The target is a Barwin domain-containing protein from Tremella mesenterica.

Target sequence: MISTQIIFIMLVTTAWAAPTKTIMERATHTGRGVWYLPGGTPGIPSGTPGTCGYTNTNQDLVVGLSPQLFPEDDFCGRTVVITNTNNNFTATAQVVNECTTFLCPSTDDIEMSTTLFTTLGGYLIFGTFPVIWNFE

Starting nanobody, numbered sequentially along the chain: QVQLVESGGGLVQAGGTLKLSCAASGSISSFLRMAWYRQAPGKQRELVASIFLDGYLDYADSVKGRFTISKDNAENTLYLRMNSLKPEDTAVYYCKARAWVDGKSRAYWGQGTQVTVSS

Computed backbone of the complex, before any changes:
């Protein structure tokens, strides 16, 4: 593509190029990561799918996002890149759920499976750590 | 395809009560999540209340204690009862549902119903 017409620029490239992402898709989100149990919590039936319709275990690398992010876009199934800013550990995960307002009081807060939380160097007893995250 | 139709909006004085309805064309007992959102002029659409597939109820802080979300599977209708209405509750209210359709979770929106609260 680049090569065919040297001075021709790389031409075709500039315009519309890639699919246009919303401001939320391009933004770096800064918030707190909190853990949850996608495979089950007390008082919630085991095996109930999350709001994206997937059935997950607590060992899956998965997240839930604020329902405030969902009004304009459907982020179910998207991949996010998450960094724990205390230690700079980074991982990727799939969006499978809409977080409750209790766990995610801010729009940029993110809930994580317990396995993802500990993979990012969190201790479950402390409940949260600061994060930055982006859609991939 | 799921269709959602809101009704029950209108003009009400502050302190008043309204009950919004959202009739659905698909069986709401199988929906992964239903919610009410609202949008005031010049503001982003915001979550008001949700009901999840497992029955968990989630409310925005601004409406806790005043609004009640519920559903009636037999009437296939989602409700929002709004008590102690304030002028800042003035907005277009939208019904949202997430349903499993063709092997994928999809979101569906109603057209909205206007709620206006006068002081």
């Amino acid at each position: 593509m680049i090569s065919t017409q040297i001075i021709f620029i790389m031409l075709v490239t500039t315009a519309w190029a890639a699919p246009t992402k919303t401001i939320m898709e391009r933004a770096t989100h800064t918030g707190r990561g909190v853990w949850y149990l996608p495979g089950g919590t007390p008082g919630i039936p085991s095996g109930t799918p999350g709001t994206c319709g997937y059935t997950n275990t607590n060992q899956d690398l998965v997240v839930g996002l604020s329902p405030q992010l969902f009004p304009e876009d459907d982020f179910c199934g998207r991949t996010v890149v998450i960094t724990n800013t205390n230690n700079n550990f980074t991982a990727t995960a799939q969006v499978v759920n809409e977080c409750t307002t209790f766990l995610c009081p801010s729009t940029d807060d993110i809930e994580m499976s317990t396995t993802l939380f500990t993979t990012l160097g969190g201790y479950l007893i402390f409940g949260t750590f600061p994060v930055i995250w982006n859609f991939e | 395809q799921v269709q959602l139709v809101e009704s029950g909006g209108g003009l009400v004085q502050a302190g008043g009560t309204l009950k919004l309805s959202c009739a659905a064309s698909g069986s709401i007992s199988s929906f992964l999540r239903m919610a009410w959102y609202r949008q005031a002029p010049g503001k982003q659409r915001e979550l008001v209340a949700s009901i999840f597939l497992d029955g968990y109820l989630d409310y925005a802080d601004s409406v806790k204690g005043r609004f009640t979300i519920s559903k009636d599977n037999a009437e296939n209708t989602l409700y929002l009862r709004m008590n102690s209405l304030k002028p800042e509750d003035t907005a277009v209210y939208y019904c949202k549902a997430r349903a499993w359709v063709d092997g994928k979770s999809r979101a569906y929106w109603g057209q909205g119903t206007q709620v206006t609260v006068s002081s």

All structures and effects described here come from computational prediction, and none has been confirmed by experiment.

## Mutant 1: D58N

With D58N in the binder's CDR2, computed binding goes down sharply. D58 lies against target T100 and T101 and hydrogen bonds to T101, including its backbone. Asparagine is similar in size, but it removes the charge and replaces an accepting oxygen with a donor group, which may upset that bonding. The mutant cannot be placed reliably on the target, so its contacts are unknown.

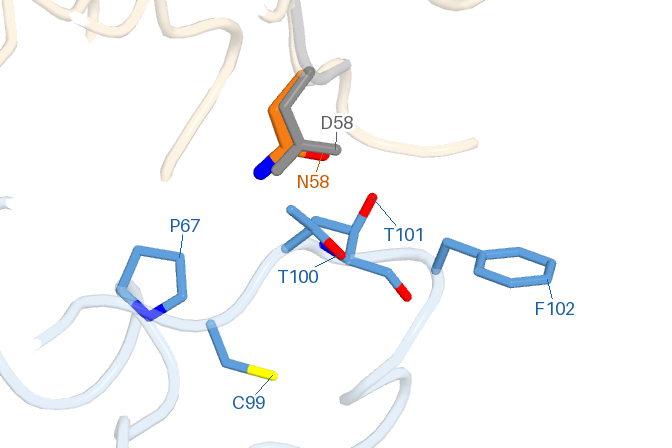
D58N overlaid on the earlier pose near target T100 and T101, with the old side chain gray, the new one orange and target residues blue. Throughout, dashed lines are the polar contacts of just the one model drawn; only those that persist from model to model count as bonds in the text.

## Mutant 2: F52M/D58G

Predicted affinity is much lower for F52M/D58G. In CDR2, methionine replaces a ring that rests on target T51, while glycine removes the side chain facing T101. No dependable pose emerges, and either loss could be responsible.

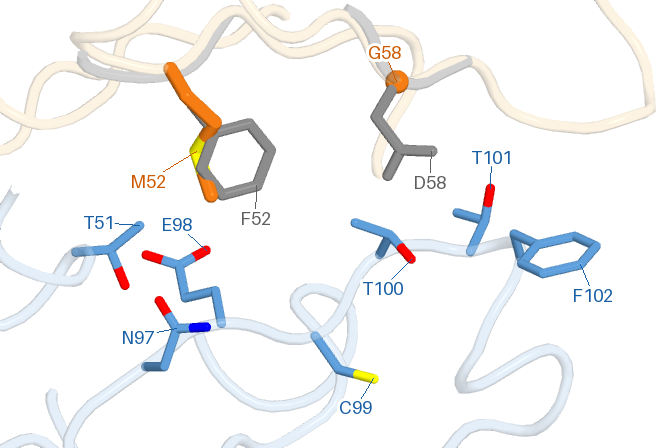
F52M/D58G overlaid on the earlier pose near target T51, T100 and T101.

## Mutant 3: R33H/K96W

R33H/K96W is expected to reduce affinity greatly. R33 in CDR1 touches target T51 and forms a salt bridge with E98, while K96 in CDR3 only grazes target F70 and E98. The pair removes positive charge near an acidic residue and adds a bulky ring. Either might interfere, but the modelled complex is too uncertain to tell.

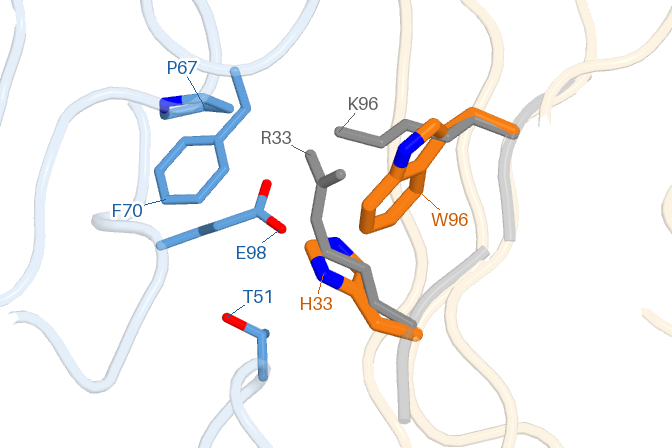
R33H/K96W overlaid on the earlier pose near target T51, F70 and E98.

## Mutant 4: L32V/D54P

Predicted binding is strongly reduced by L32V/D54P. L32 in CDR1 lies across target P49, T51 and G53, whereas D54 in CDR2 just brushes target T48. Valine may be too short to span the leucine's site, and proline may distort CDR2, though there is no reliable pose to check.

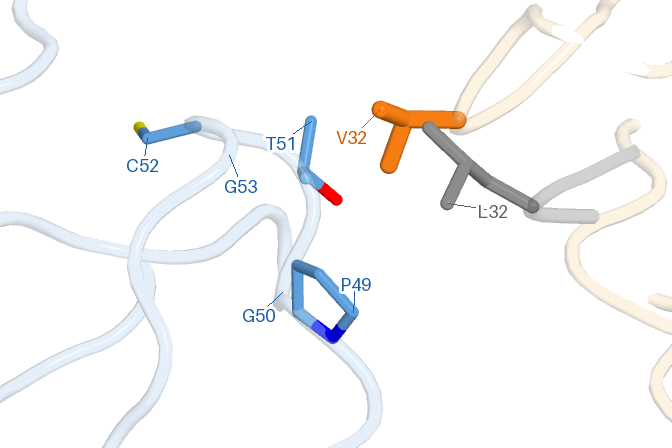
L32V beside the target loop from P49 to G53.

## Mutant 5: L53F/S105R

For L53F/S105R, computed binding falls steeply. Binder L53 contacts target T48 and P49, and S105 in CDR3 sits against target C52 while hydrogen bonding to the T51 backbone. Both replacements are larger and could crowd this loop, but their placement remains unresolved.

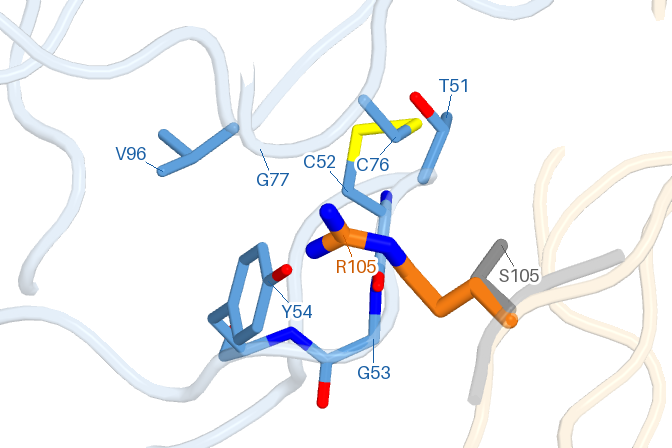
S105R overlaid on the earlier pose near target T51, C52 and G53.

## Mutant 6: L53F/R98K

L53F/R98K also has far lower predicted affinity. R98 in CDR3 forms a salt bridge with target D74 and meets T51 through both packing and a hydrogen bond to its backbone. Lysine keeps the charge but lacks arginine's broad, flat bonding group. The pose is again uncertain, and L53F, shared with the previous mutant, could account for the drop by itself.

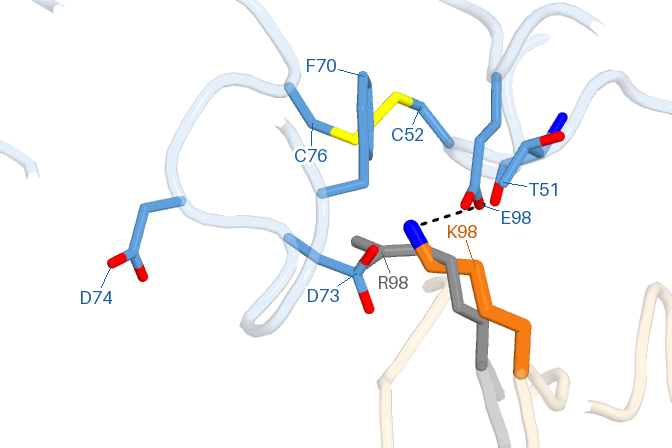
R98K near target T51 and D74.

## Mutant 7: R98V

R98V alone is expected to reduce affinity. Valine still touches target T51 but loses the hydrogen bond and the D74 salt bridge. Binder F52 also takes over from Y56 against target T100. Arginine's polar contacts therefore appear useful, although the complex can be modelled without them.

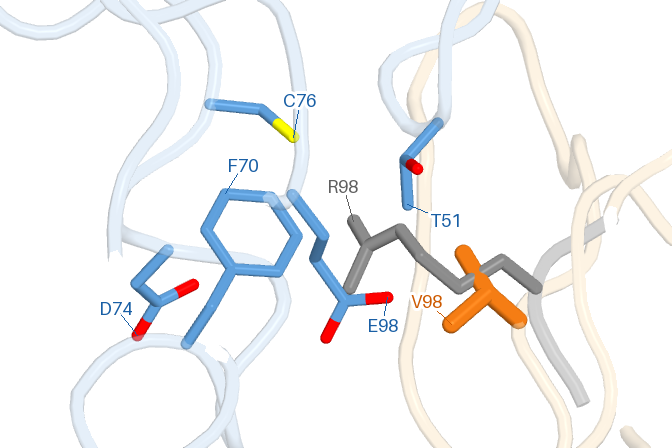
R98V near target T51 and D74.

## Mutant 8: L53R/D54Y

Predicted binding is improved by L53R/D54Y. R53 only skims target P49, giving up the leucine's closer packing, but Y54 settles against T48, which aspartate hardly reached. Binder R33 also gains contact with target P67, and F52 with T100. The tyrosine's broad surface is a plausible source of the gain, though the mutations are not separated. Both are carried forward in the best design so far.

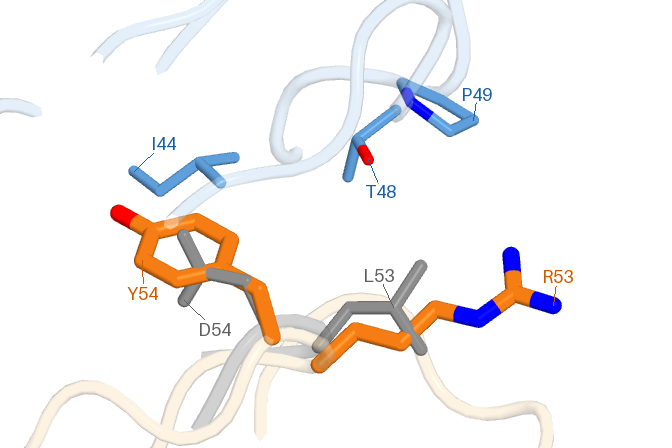
L53R/D54Y near target I44, T48 and P49, with the old binder overlaid on the new pose.

## Mutant 9: R53N

With R53N, computed binding goes up substantially. Where arginine made only glancing contact, asparagine hydrogen bonds to the backbone of target P49. Binder L32 gains packing against the same proline, while Y54 leaves T48. A short amide seems well suited to the exposed backbone of this loop, and N53 joins the best design so far.

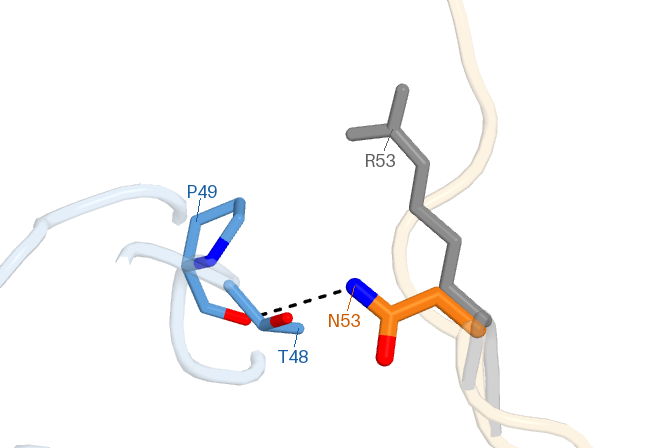
R53N beside target T48 and P49.

## Mutant 10: L32R/Y54G

Predicted affinity is far lower after L32R/Y54G. Of the leucine's partners, target P49, T51 and G53, arginine retains only T51. Binder Y54 rests against target I44 in the best design so far, and glycine makes no lasting contact in its place. Binder S105 also loses a hydrogen bond to the target C52 backbone. Lost nonpolar packing at either mutated site could explain the decline.

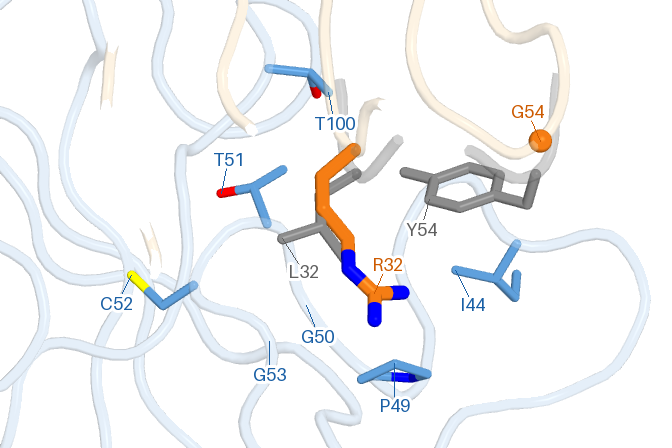
L32R/Y54G near target I44, P49, T51 and G53.

## Mutant 11: D58S/K96Y

D58S/K96Y reduces predicted binding. Serine preserves the hydrogen bonds to target T101 but not the packing against T100 and T101. Tyrosine gives up the salt bridge that K96 by now forms with target E98, and only brushes its surroundings. Other contacts shift, with binder F52 reaching target E98 and L32 leaving P49. Keeping the T101 bonds is not enough here, but the cost cannot be assigned to one mutation.

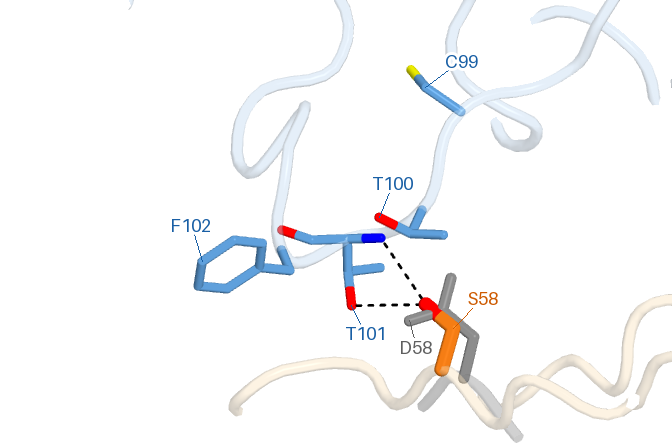
D58S beside target T100, T101 and F102.

## Mutant 12: L32Q/N53K

A large fall in computed binding follows L32Q/N53K. Glutamine touches target G50, T51 and G53 only lightly, where leucine fitted closely along the loop. Lysine loses the hydrogen bond to the target P49 backbone and finds no stable partner. Its poor contact resembles that of arginine at 53, suggesting that long, charged side chains fit badly there.

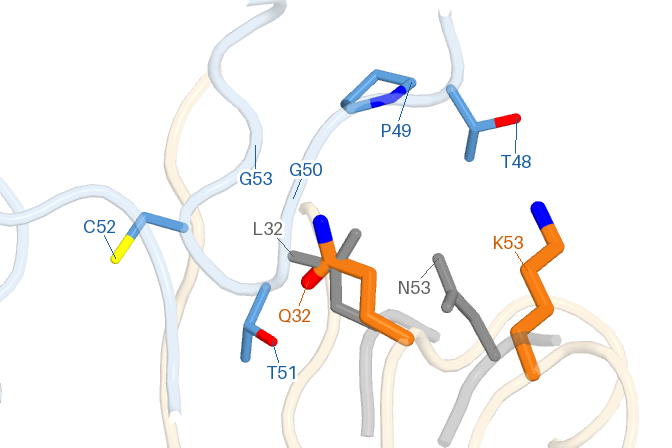
L32Q/N53K along the target loop from T48 to G53.

## Mutant 13: R33I/F52Y

R33I/F52Y is expected to enhance affinity. Isoleucine keeps contact with target T51 but gives up P67 and the E98 salt bridge. Y52 keeps the ring against target T100, adds T51, and hydrogen bonds to the backbone of E98 and C99, presumably through its new hydroxyl. Binder R98 loses its packing against T51.

The new backbone bonds may outweigh the lost charge pair, and binder K96 still offers target E98 a positive partner. Neither mutation is tested alone, and both enter the best design so far.

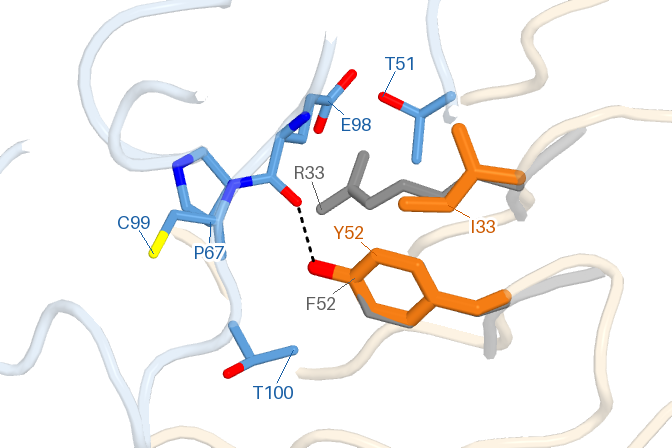
R33I/F52Y near target T51, E98, C99 and T100.

## Mutant 14: D58Q

Computed binding goes down markedly with D58Q. Glutamine still touches target T100 but loses the packing and hydrogen bonds at T101. Binder L32 also comes away from target P49, T51 and G53, hinting at a wider shift. Since asparagine also fares poorly on its own, the site probably favors aspartate's short, charged carboxylate over a neutral amide.

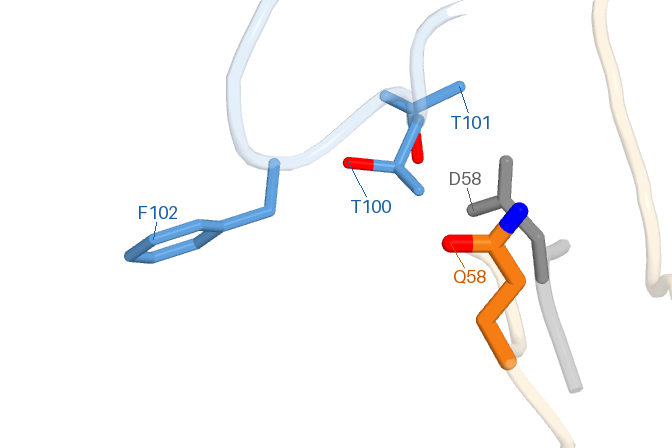
D58Q beside target T100, T101 and F102.

## Mutant 15: I33V/N53L

I33V/N53L gives much lower predicted affinity. Valine keeps the contact with target T51, but leucine loses the hydrogen bond to P49 and merely grazes T48. New packing of binder Y54 against target P45 and T48 does not compensate. Given the earlier gain from asparagine alone, its loss is the likelier cause, although valine may contribute.

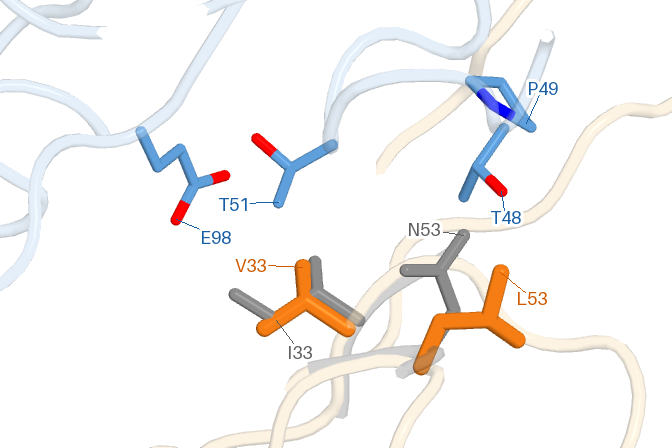
I33V/N53L near target T48, P49 and T51.

## Mutant 16: W100L

Predicted binding is essentially unchanged by W100L. The CDR3 tryptophan lies against target G53, which leucine scarcely reaches, while binder I33 gains contact with target E98. Either the large ring contributes little or the new contact offsets its loss. The best design so far keeps W100.

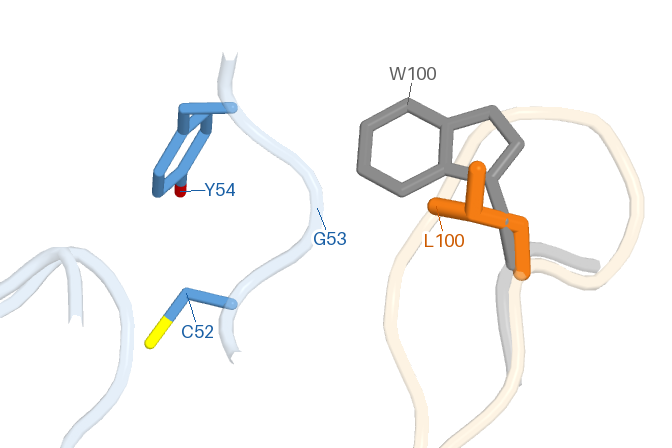
W100L beside target C52, G53 and Y54.

## Mutant 17: L32R/Y52D

L32R/Y52D is expected to reduce affinity severely. It puts charges in place of the leucine covering target P49, T51 and G53 and the tyrosine linking T51 to the E98–T100 segment. Aspartate is much shorter than tyrosine and might also be repelled by target E98. Without a trustworthy pose, these explanations remain tentative.

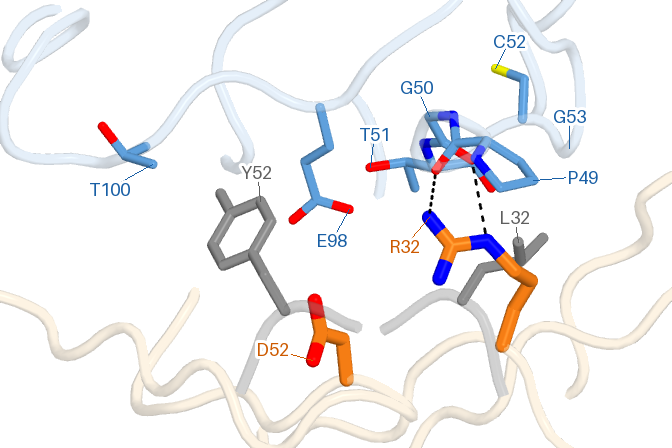
L32R/Y52D near target P49, T51, E98 and T100.

## What the predictions favor

The best design overall is mutant 13, which carries R33I/F52Y/L53N/D54Y and has a confidently modelled interface, with far higher predicted affinity than the start.

Final sequence: QVQLVESGGGLVQAGGTLKLSCAASGSISSFLIMAWYRQAPGKQRELVASIYNYGYLDYADSVKGRFTISKDNAENTLYLRMNSLKPEDTAVYYCKARAWVDGKSRAYWGQGTQVTVSS

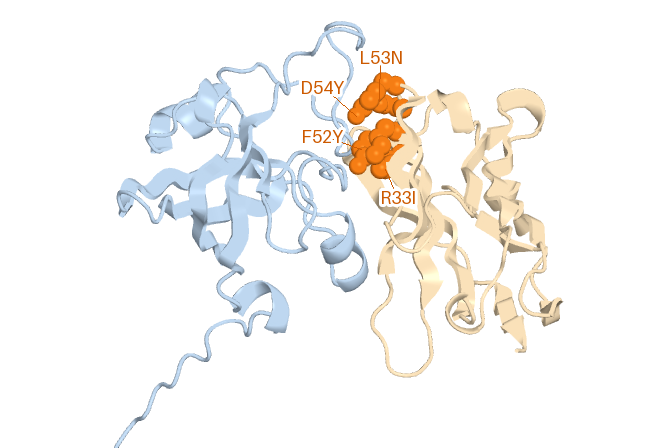
The final complex, with the target pale blue, the binder pale orange and side chains that differ from the start shown as orange spheres.

The predictions favor side chains that hydrogen bond to the backbone of the target's loops, supported by close nonpolar packing. The clearest preferences are in CDR2, with asparagine at binder position 53 for target P49 and aspartate at 58 for T101. Evidence from paired mutations supports tyrosine at 52 for the E98 and C99 backbone, tyrosine at 54 against I44, and leucine at 32 along P49, T51 and G53. Position 33 accepts isoleucine against T51 when Y52 is present.

In CDR3, the favored design pairs R98 with target D74 and K96 with target E98, and keeps the small S105 against C52, while position 100 tolerates leucine. The binder's framework residues Y37, R45, L47 and W109 meet target P67, Q68 and P71, and its Y56 and Y59 meet T100 and T101, but none of these is tested by mutation.

The predictions argue against amides at 58, arginine at 53 and valine at 98. Less firmly, because the mutations come in pairs, they also disfavor shorter or polar residues at 32, a charge at 52, lysine or hydrophobic residues at 53, and aromatic rings at 96.